# Reading a nanobody's interface with a peptidylprolyl isomerase

The target, a flowering-plant peptidylprolyl isomerase: MGVEKQVIRPGTGPKPTPGQTVTVHCTGYGKNGDLSEKFWSTKDPGQQPFSFQIGKGSVIKGWDEGVMGMQVAEVARLRVLFHQTLNPFQVYLVVLQLHI

The starting nanobody: QVQLVESGGGSVQAGGSLRLSCAASGKFSNFKAVGWFRQAPGKEREGVAALYTSFGETYYADSVKGRFTVSLDNAKNTVYLQMNSLKPEDTALYYCAAMKRFSPSWTDPDVFDYWGQGTQVTVSA

A model of the two together, with the target as the first chain:
Amino acid sequence: MGVEKQVIRPGTGPKPTPGQTVTVHCTGYGKNGDLSEKFWSTKDPGQQPFSFQIGKGSVIKGWDEGVMGMQVAEVARLRVLFHQTLNPFQVYLVVLQLHI
Amino acid sequence: QVQLVESGGGSVQAGGSLRLSCAASGKFSNFKAVGWFRQAPGKEREGVAALYTSFGETYYADSVKGRFTVSLDNAKNTVYLQMNSLKPEDTALYYCAAMKRFSPSWTDPDVFDYWGQGTQVTVSA
């Protein structure tokens, strides 16, 4: 069980290194295993871009692995199969910024 | 306005077990995640375990993997933290927390909207 990444639009900037803070826009689908159901978007009213420290296991499955290879401005779809429930989800990500 | 109340803390010898409970005034199924945090004297509050309600996935700090299990009983509207093989370094005030708006950052206290007062766990050598 793993993370599959499909590049939708290649980026033009650097890739993150472990320990960097990364800021993304993100839209996730797969509420209760239903891929037609959005469970979250940073673009929804009242939301903001999501920042996390990459490579630290501080986020749910797939973000560390999937974002590690993404360049700034890259758009990708991640498909994750949760091991415990076998529920799939998809996350559309855009890397906005890498922080030093 | 959701209230969370922890119970089940206490003193135990190293190697022992405790089960913490967290009750809520609102249904846990209405939250995006529930989690357990702990704070030892002089330390920052740290994420111990979390359960994401829509996916059923659980996450654990490395220091507790294989020893602690978080679970949700929807019928009783209660979150549990089963703590086995306890060590003195597990001594801390344990908090139940709930996340109203989704965040992938289960270790970050700032993404949890509701908190209990905590229950003390003390593990003697």

The target site includes aromatic residues (F39, W40, F50, W63, F82, F89) and a loop running from G57 to K61. The binder meets it with CDR2 and CDR3. Numbering is sequential along each chain and follows no antibody scheme.

All structures and outcomes here are computed rather than measured. Each design is compared with the best so far, called the incumbent.

## 1. F55K

Binder F55, in CDR2, rests against target F39 and F82. On a budget that covers only improved binding, does F55K qualify?

It doesn't; predicted binding goes down, and the nanobody has no reliable placement. A charged lysine probably suits these aromatic neighbours poorly.

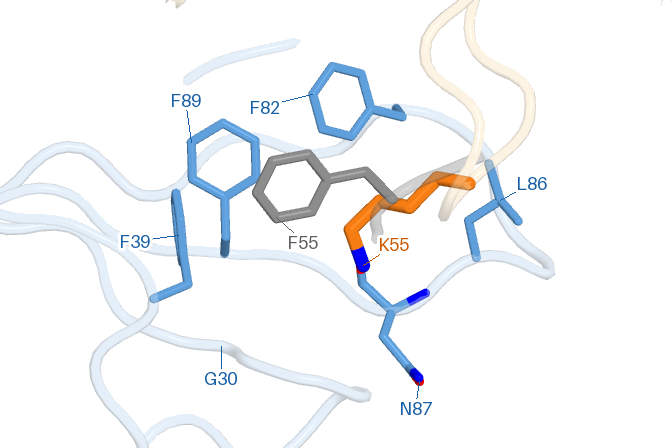
F55K, with the old side chain in gray, the new one in orange, and target residues including F39, F82 and F89 in blue. The close-ups each come from a single predicted structure, whose polar contacts are dashed; the discussion ignores those that don't recur across predictions.

## 2. S105D

Binder S105, in CDR3, lies against target F50. If we make S105D, do we lose affinity?

Yes, predicted affinity falls, and the binding geometry becomes uncertain. The likely cost is desolvating a carboxylate beside a nonpolar ring.

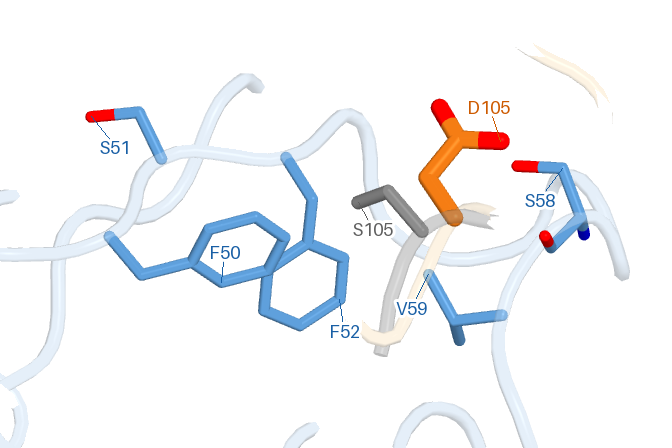
S105D near target F50, F52 and V59.

## 3. F102L

Binder F102, in CDR3, contacts target F39 and W40, and its backbone hydrogen-bonds to W40. How would F102L change the interaction?

It is predicted to weaken it. No dependable arrangement emerges, but leucine may lack the broad, flat face these rings favor.

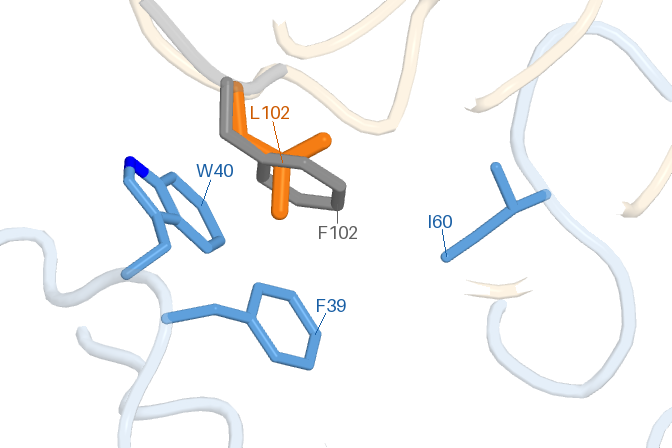
F102L beside target F39, W40 and I60.

## 4. P104R

Binder P104, in CDR3, nestles among target W40, F50, V59, I60 and W63, sharing a backbone hydrogen bond with I60. Does P104R earn a place in the budget?

No; modelled binding drops, and the complex cannot be placed with confidence. Arginine is probably too long and polar for this hydrophobic pocket.

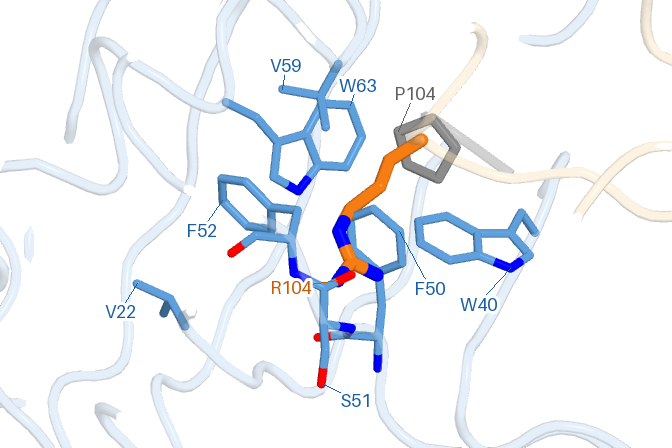
P104R laid onto the earlier design's pose, among target W40, F50, V59 and W63.

## 5. Y52G

Binder Y52, in CDR2, leans on target I60. Does Y52G cost affinity?

Yes, expected affinity falls, and the binder's position is unresolved. Removing the side chain plausibly uncovers target I60 and loosens CDR2.

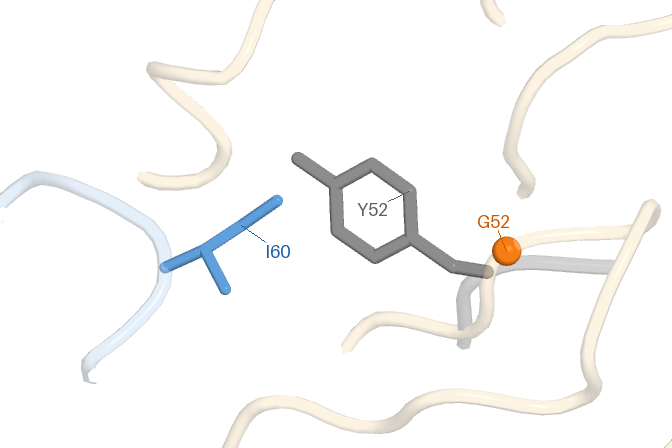
Y52G next to target I60.

## 6. R101K

Binder R101, in CDR3, only grazes target G46 and Q47. What would R101K do to the interaction?

The prediction shows little change, so the starting design remains the incumbent. Lysine finds no lasting target contact, suggesting that the choice between these positive side chains matters little here.

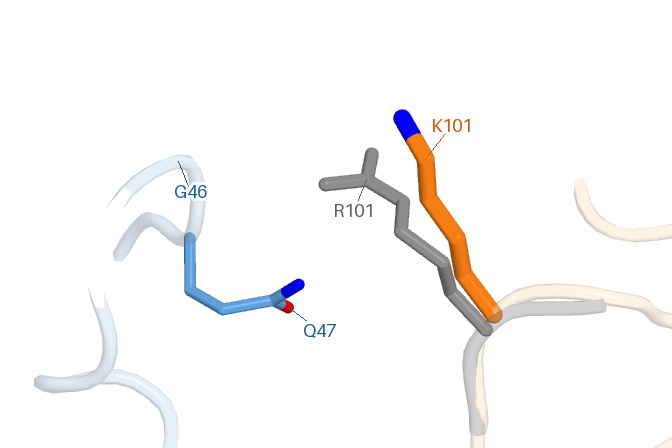
R101K near target G46 and Q47.

## 7. S54L

Binder S54, in CDR2, shares a backbone hydrogen bond with target N32. If only improvements count, does S54L qualify?

It qualifies; predicted binding goes up, and this design becomes the incumbent. Leucine keeps the bond and adds contact with target K31 and F39, probably burying nonpolar surface on the lysine's stem and the ring.

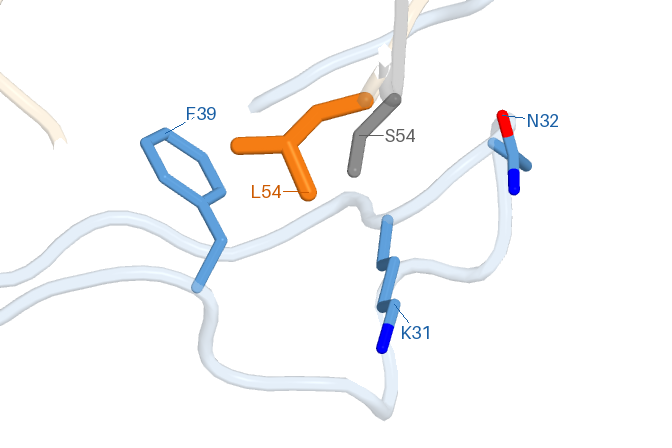
S54L with target K31, N32 and F39.

## 8. T107N

Binder T107, in CDR3, touches target S58 and hydrogen-bonds to its backbone. If we make T107N, do we lose affinity?

No, predicted affinity rises greatly, and T107N joins S54L in the incumbent. Asparagine still touches S58 but gives up the bond. Meanwhile, binder W106 gains contact with target S58 and a hydrogen bond to the target G57 backbone, so the benefit may come from seating this neighbour better.

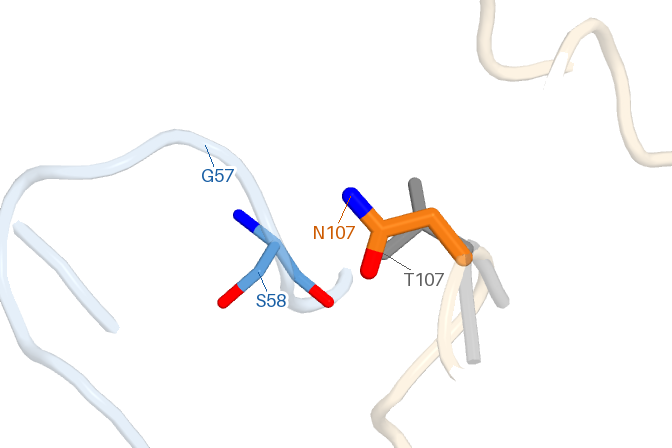
T107N beside target G57 and S58.

## 9. W106S

Binder W106 now covers target S58 and V59 and hydrogen-bonds to the backbones of G57 and S58. How would W106S change the interaction?

It would weaken it, by prediction. Serine keeps only the backbone bond to S58, and binder Y59 loses its hold on target I60 and K61. New contacts from binder F55 and E57 apparently cannot make up for these losses.

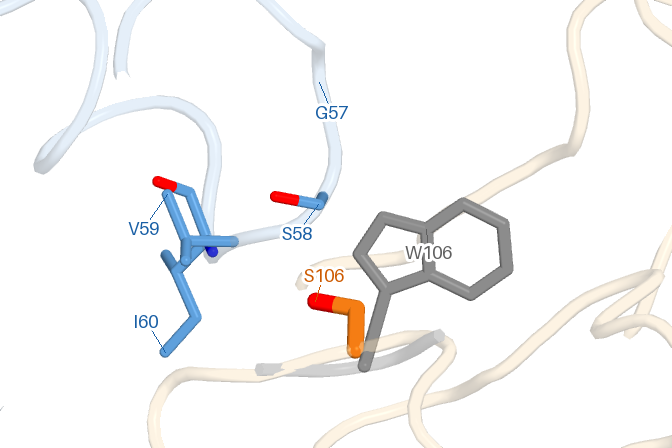
W106S along target G57, S58, V59 and I60.

## 10. P104K

In the incumbent, P104 sits among target W40, F50, I60 and W63, still backbone-bonded to I60. Is P104K worth funding?

No; computed binding falls sharply, with no trustworthy pose. As with arginine, burying a positive charge is the likely problem.

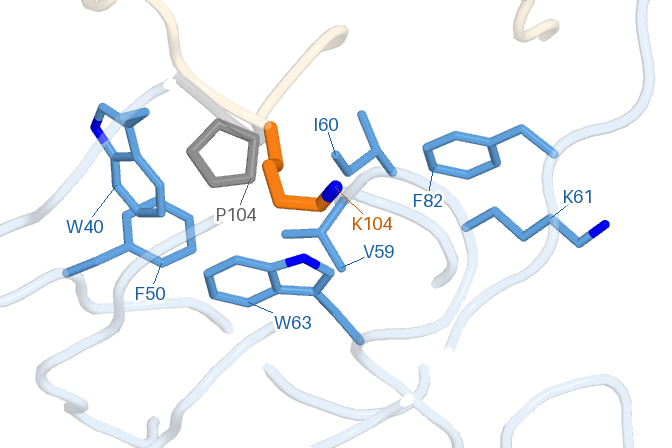
P104K laid onto the earlier design's pose, among target W40, F50, I60 and W63.

## 11. F55Y

Binder F55 now contacts target F82 and F89, and its backbone hydrogen-bonds to target Q84. Does F55Y sacrifice affinity?

No, predicted affinity is about the same, and the incumbent stays. Tyrosine keeps the aromatic contacts, touches target N87 and bonds to the backbones of target G30 and P88. The Q84 bond disappears, as does binder E57's bond to target H83, so gains and losses may cancel.

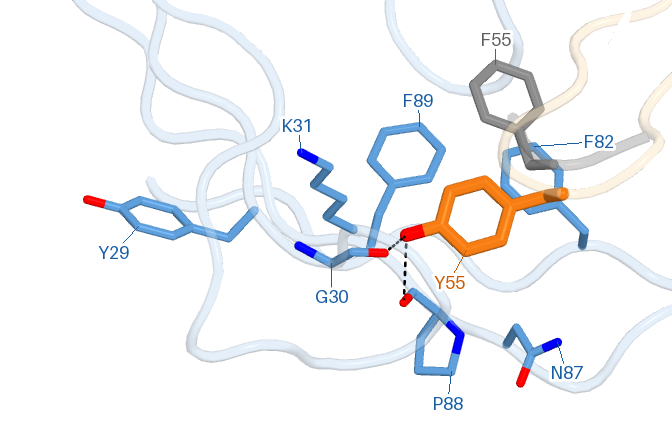
F55Y amid target G30, F82, N87, P88 and F89.

## 12. W106K

Binder W106 lies along target G57, S58 and V59. How would W106K affect binding?

It is expected to weaken it. Lysine keeps the S58 backbone bond and touches target S58, V59 and I60, but the G57 bond goes, and binder N107 leaves S58. Serine also lacks the G57 bond, suggesting that tryptophan's rigid ring and NH donor are hard to imitate.

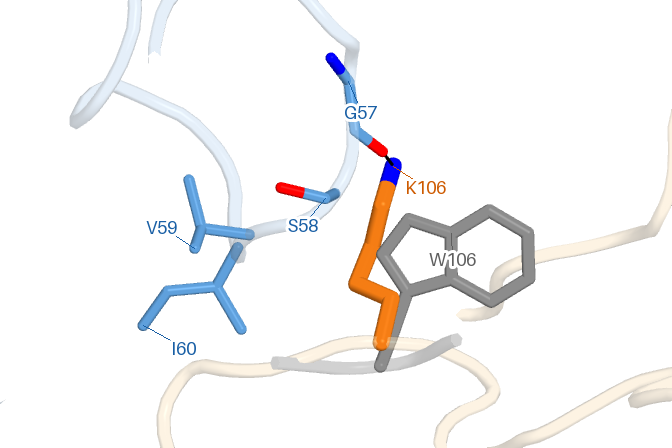
W106K along target G57, S58, V59 and I60.

## 13. P104I

Binder P104 occupies the pocket lined by target W40, F50, I60 and W63. Does P104I qualify as an improvement?

It doesn't; predicted binding declines. Isoleucine retains proline's contacts and also reaches target F52 and V59, while binder S105 loses target F50. Hydrophobicity alone seems insufficient: proline's ring may also hold the loop in shape.

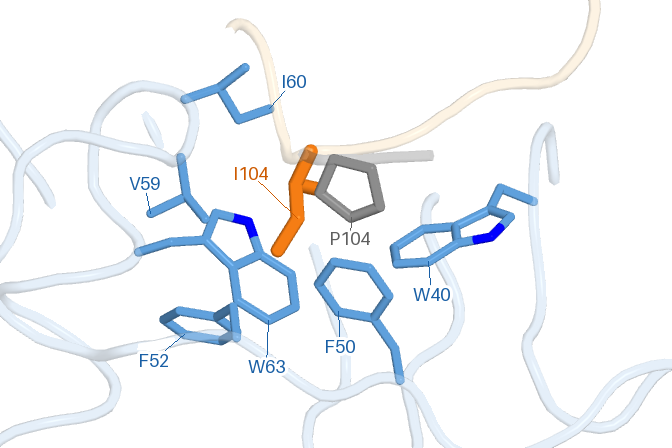
P104I among target W40, F50, F52, V59, I60 and W63.

## 14. Y52W

Binder Y52 rests on target I60. If we make Y52W, do we lose affinity?

Yes, modelled affinity falls. Tryptophan still touches I60, and binder F55 gains target F39, but binder P104 loses its packing against I60, and binder S105 and E57 lose contacts too. The larger ring may nudge its neighbours out of place.

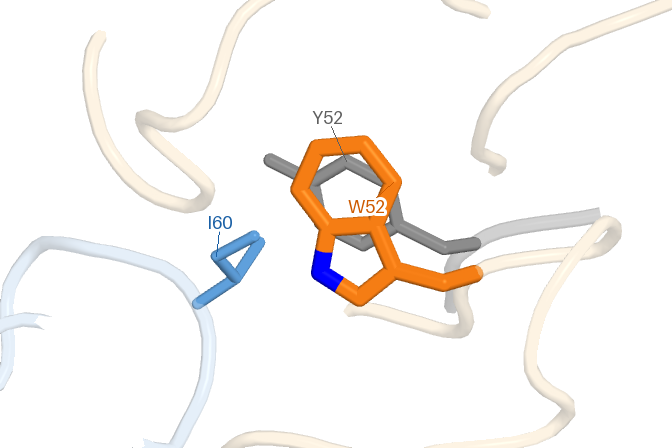
Y52W next to target I60.

## 15. F102L

Binder F102 still contacts target F39 and W40. How would F102L change the interaction now that S54L and T107N are present?

It is predicted to weaken it severely, again leaving no credible placement. The gains elsewhere apparently do not remove the need for this ring.

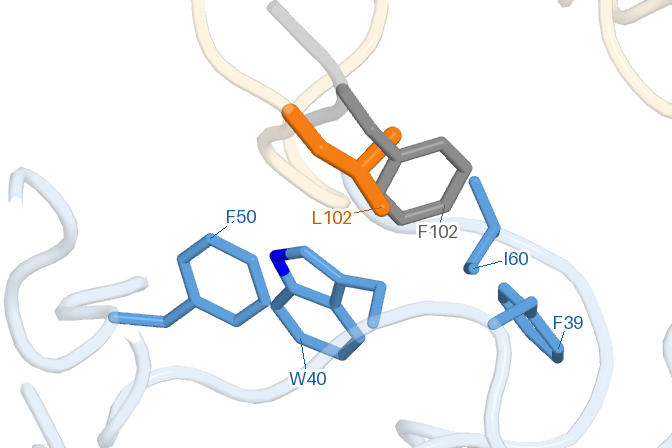
F102L with target F39, W40, F50 and I60.

## 16. N107H

Binder N107 touches target S58. Does N107H merit a share of the budget?

It doesn't; predicted binding drops steeply. Histidine touches S58 and hydrogen-bonds to its backbone, as threonine does, but binder W106 loses its packing and backbone bond with S58. Position 107 seems to matter mainly through how it accommodates W106.

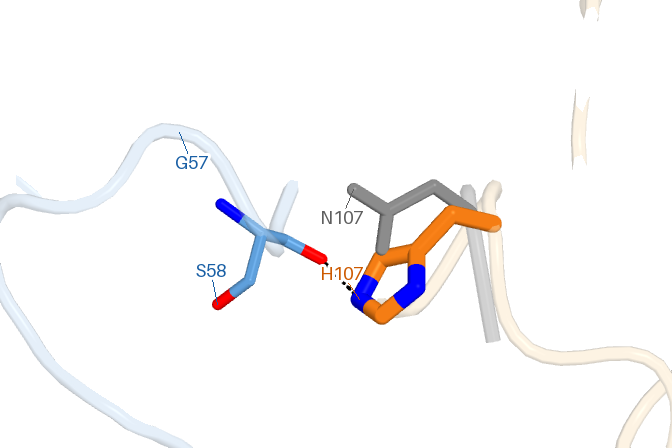
N107H beside target G57 and S58.

## 17. E57S

Binder E57, in CDR2, lies against target F82 and hydrogen-bonds to the target H83 backbone. Does E57S cost affinity?

No, predicted affinity rises, and the replacement enters the incumbent. Serine keeps the F82 contact without the bond. Binder L54 gains backbone hydrogen bonds with target N32 and N87, binder F55 trades target F82 for F39, and binder S105 leaves target F50. A small, neutral residue may let CDR2 settle more favorably.

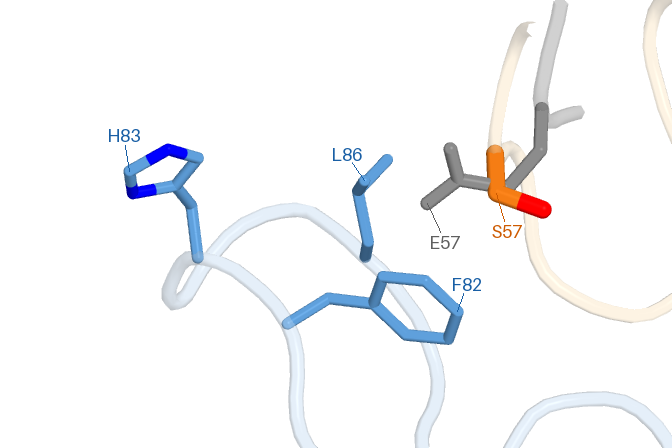
E57S near target F82, H83 and L86.

## The best design

The best design carries S54L, E57S and T107N. It has a confidently modelled interface and is predicted to bind far better than the start.

Its sequence: QVQLVESGGGSVQAGGSLRLSCAASGKFSNFKAVGWFRQAPGKEREGVAALYTLFGSTYYADSVKGRFTVSLDNAKNTVYLQMNSLKPEDTALYYCAAMKRFSPSWNDPDVFDYWGQGTQVTVSA

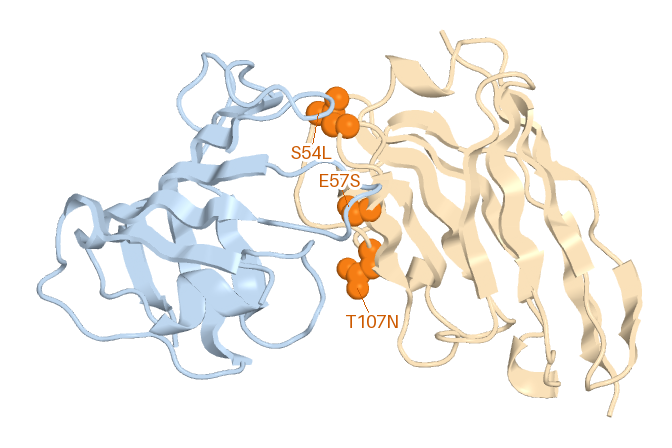
The whole final complex, with the target pale blue, the binder pale orange, and the side chains changed by S54L, E57S and T107N as orange spheres.

## What this target wants from a binder

In CDR3, the predictions favor an aromatic F102 against target F39 and W40, a compact P104 in the hydrophobic pocket, and W106 along target G57 to V59. Asparagine at binder position 107 beats threonine and histidine, probably by leaving W106 well seated.

In CDR2, they favor Y52 over glycine or tryptophan against target I60, a nonpolar leucine at 54, phenylalanine or tyrosine at 55, and a small, neutral serine at 57. Binder Y59 contacts target I60 and K61, but no replacement tests its importance.

They argue against lysine at binder positions 55, 104 and 106, arginine at 104, and aspartate at 105. They also discourage treating hydrophobic residues as interchangeable at 102 and 104, or adding a contact that displaces a neighbour.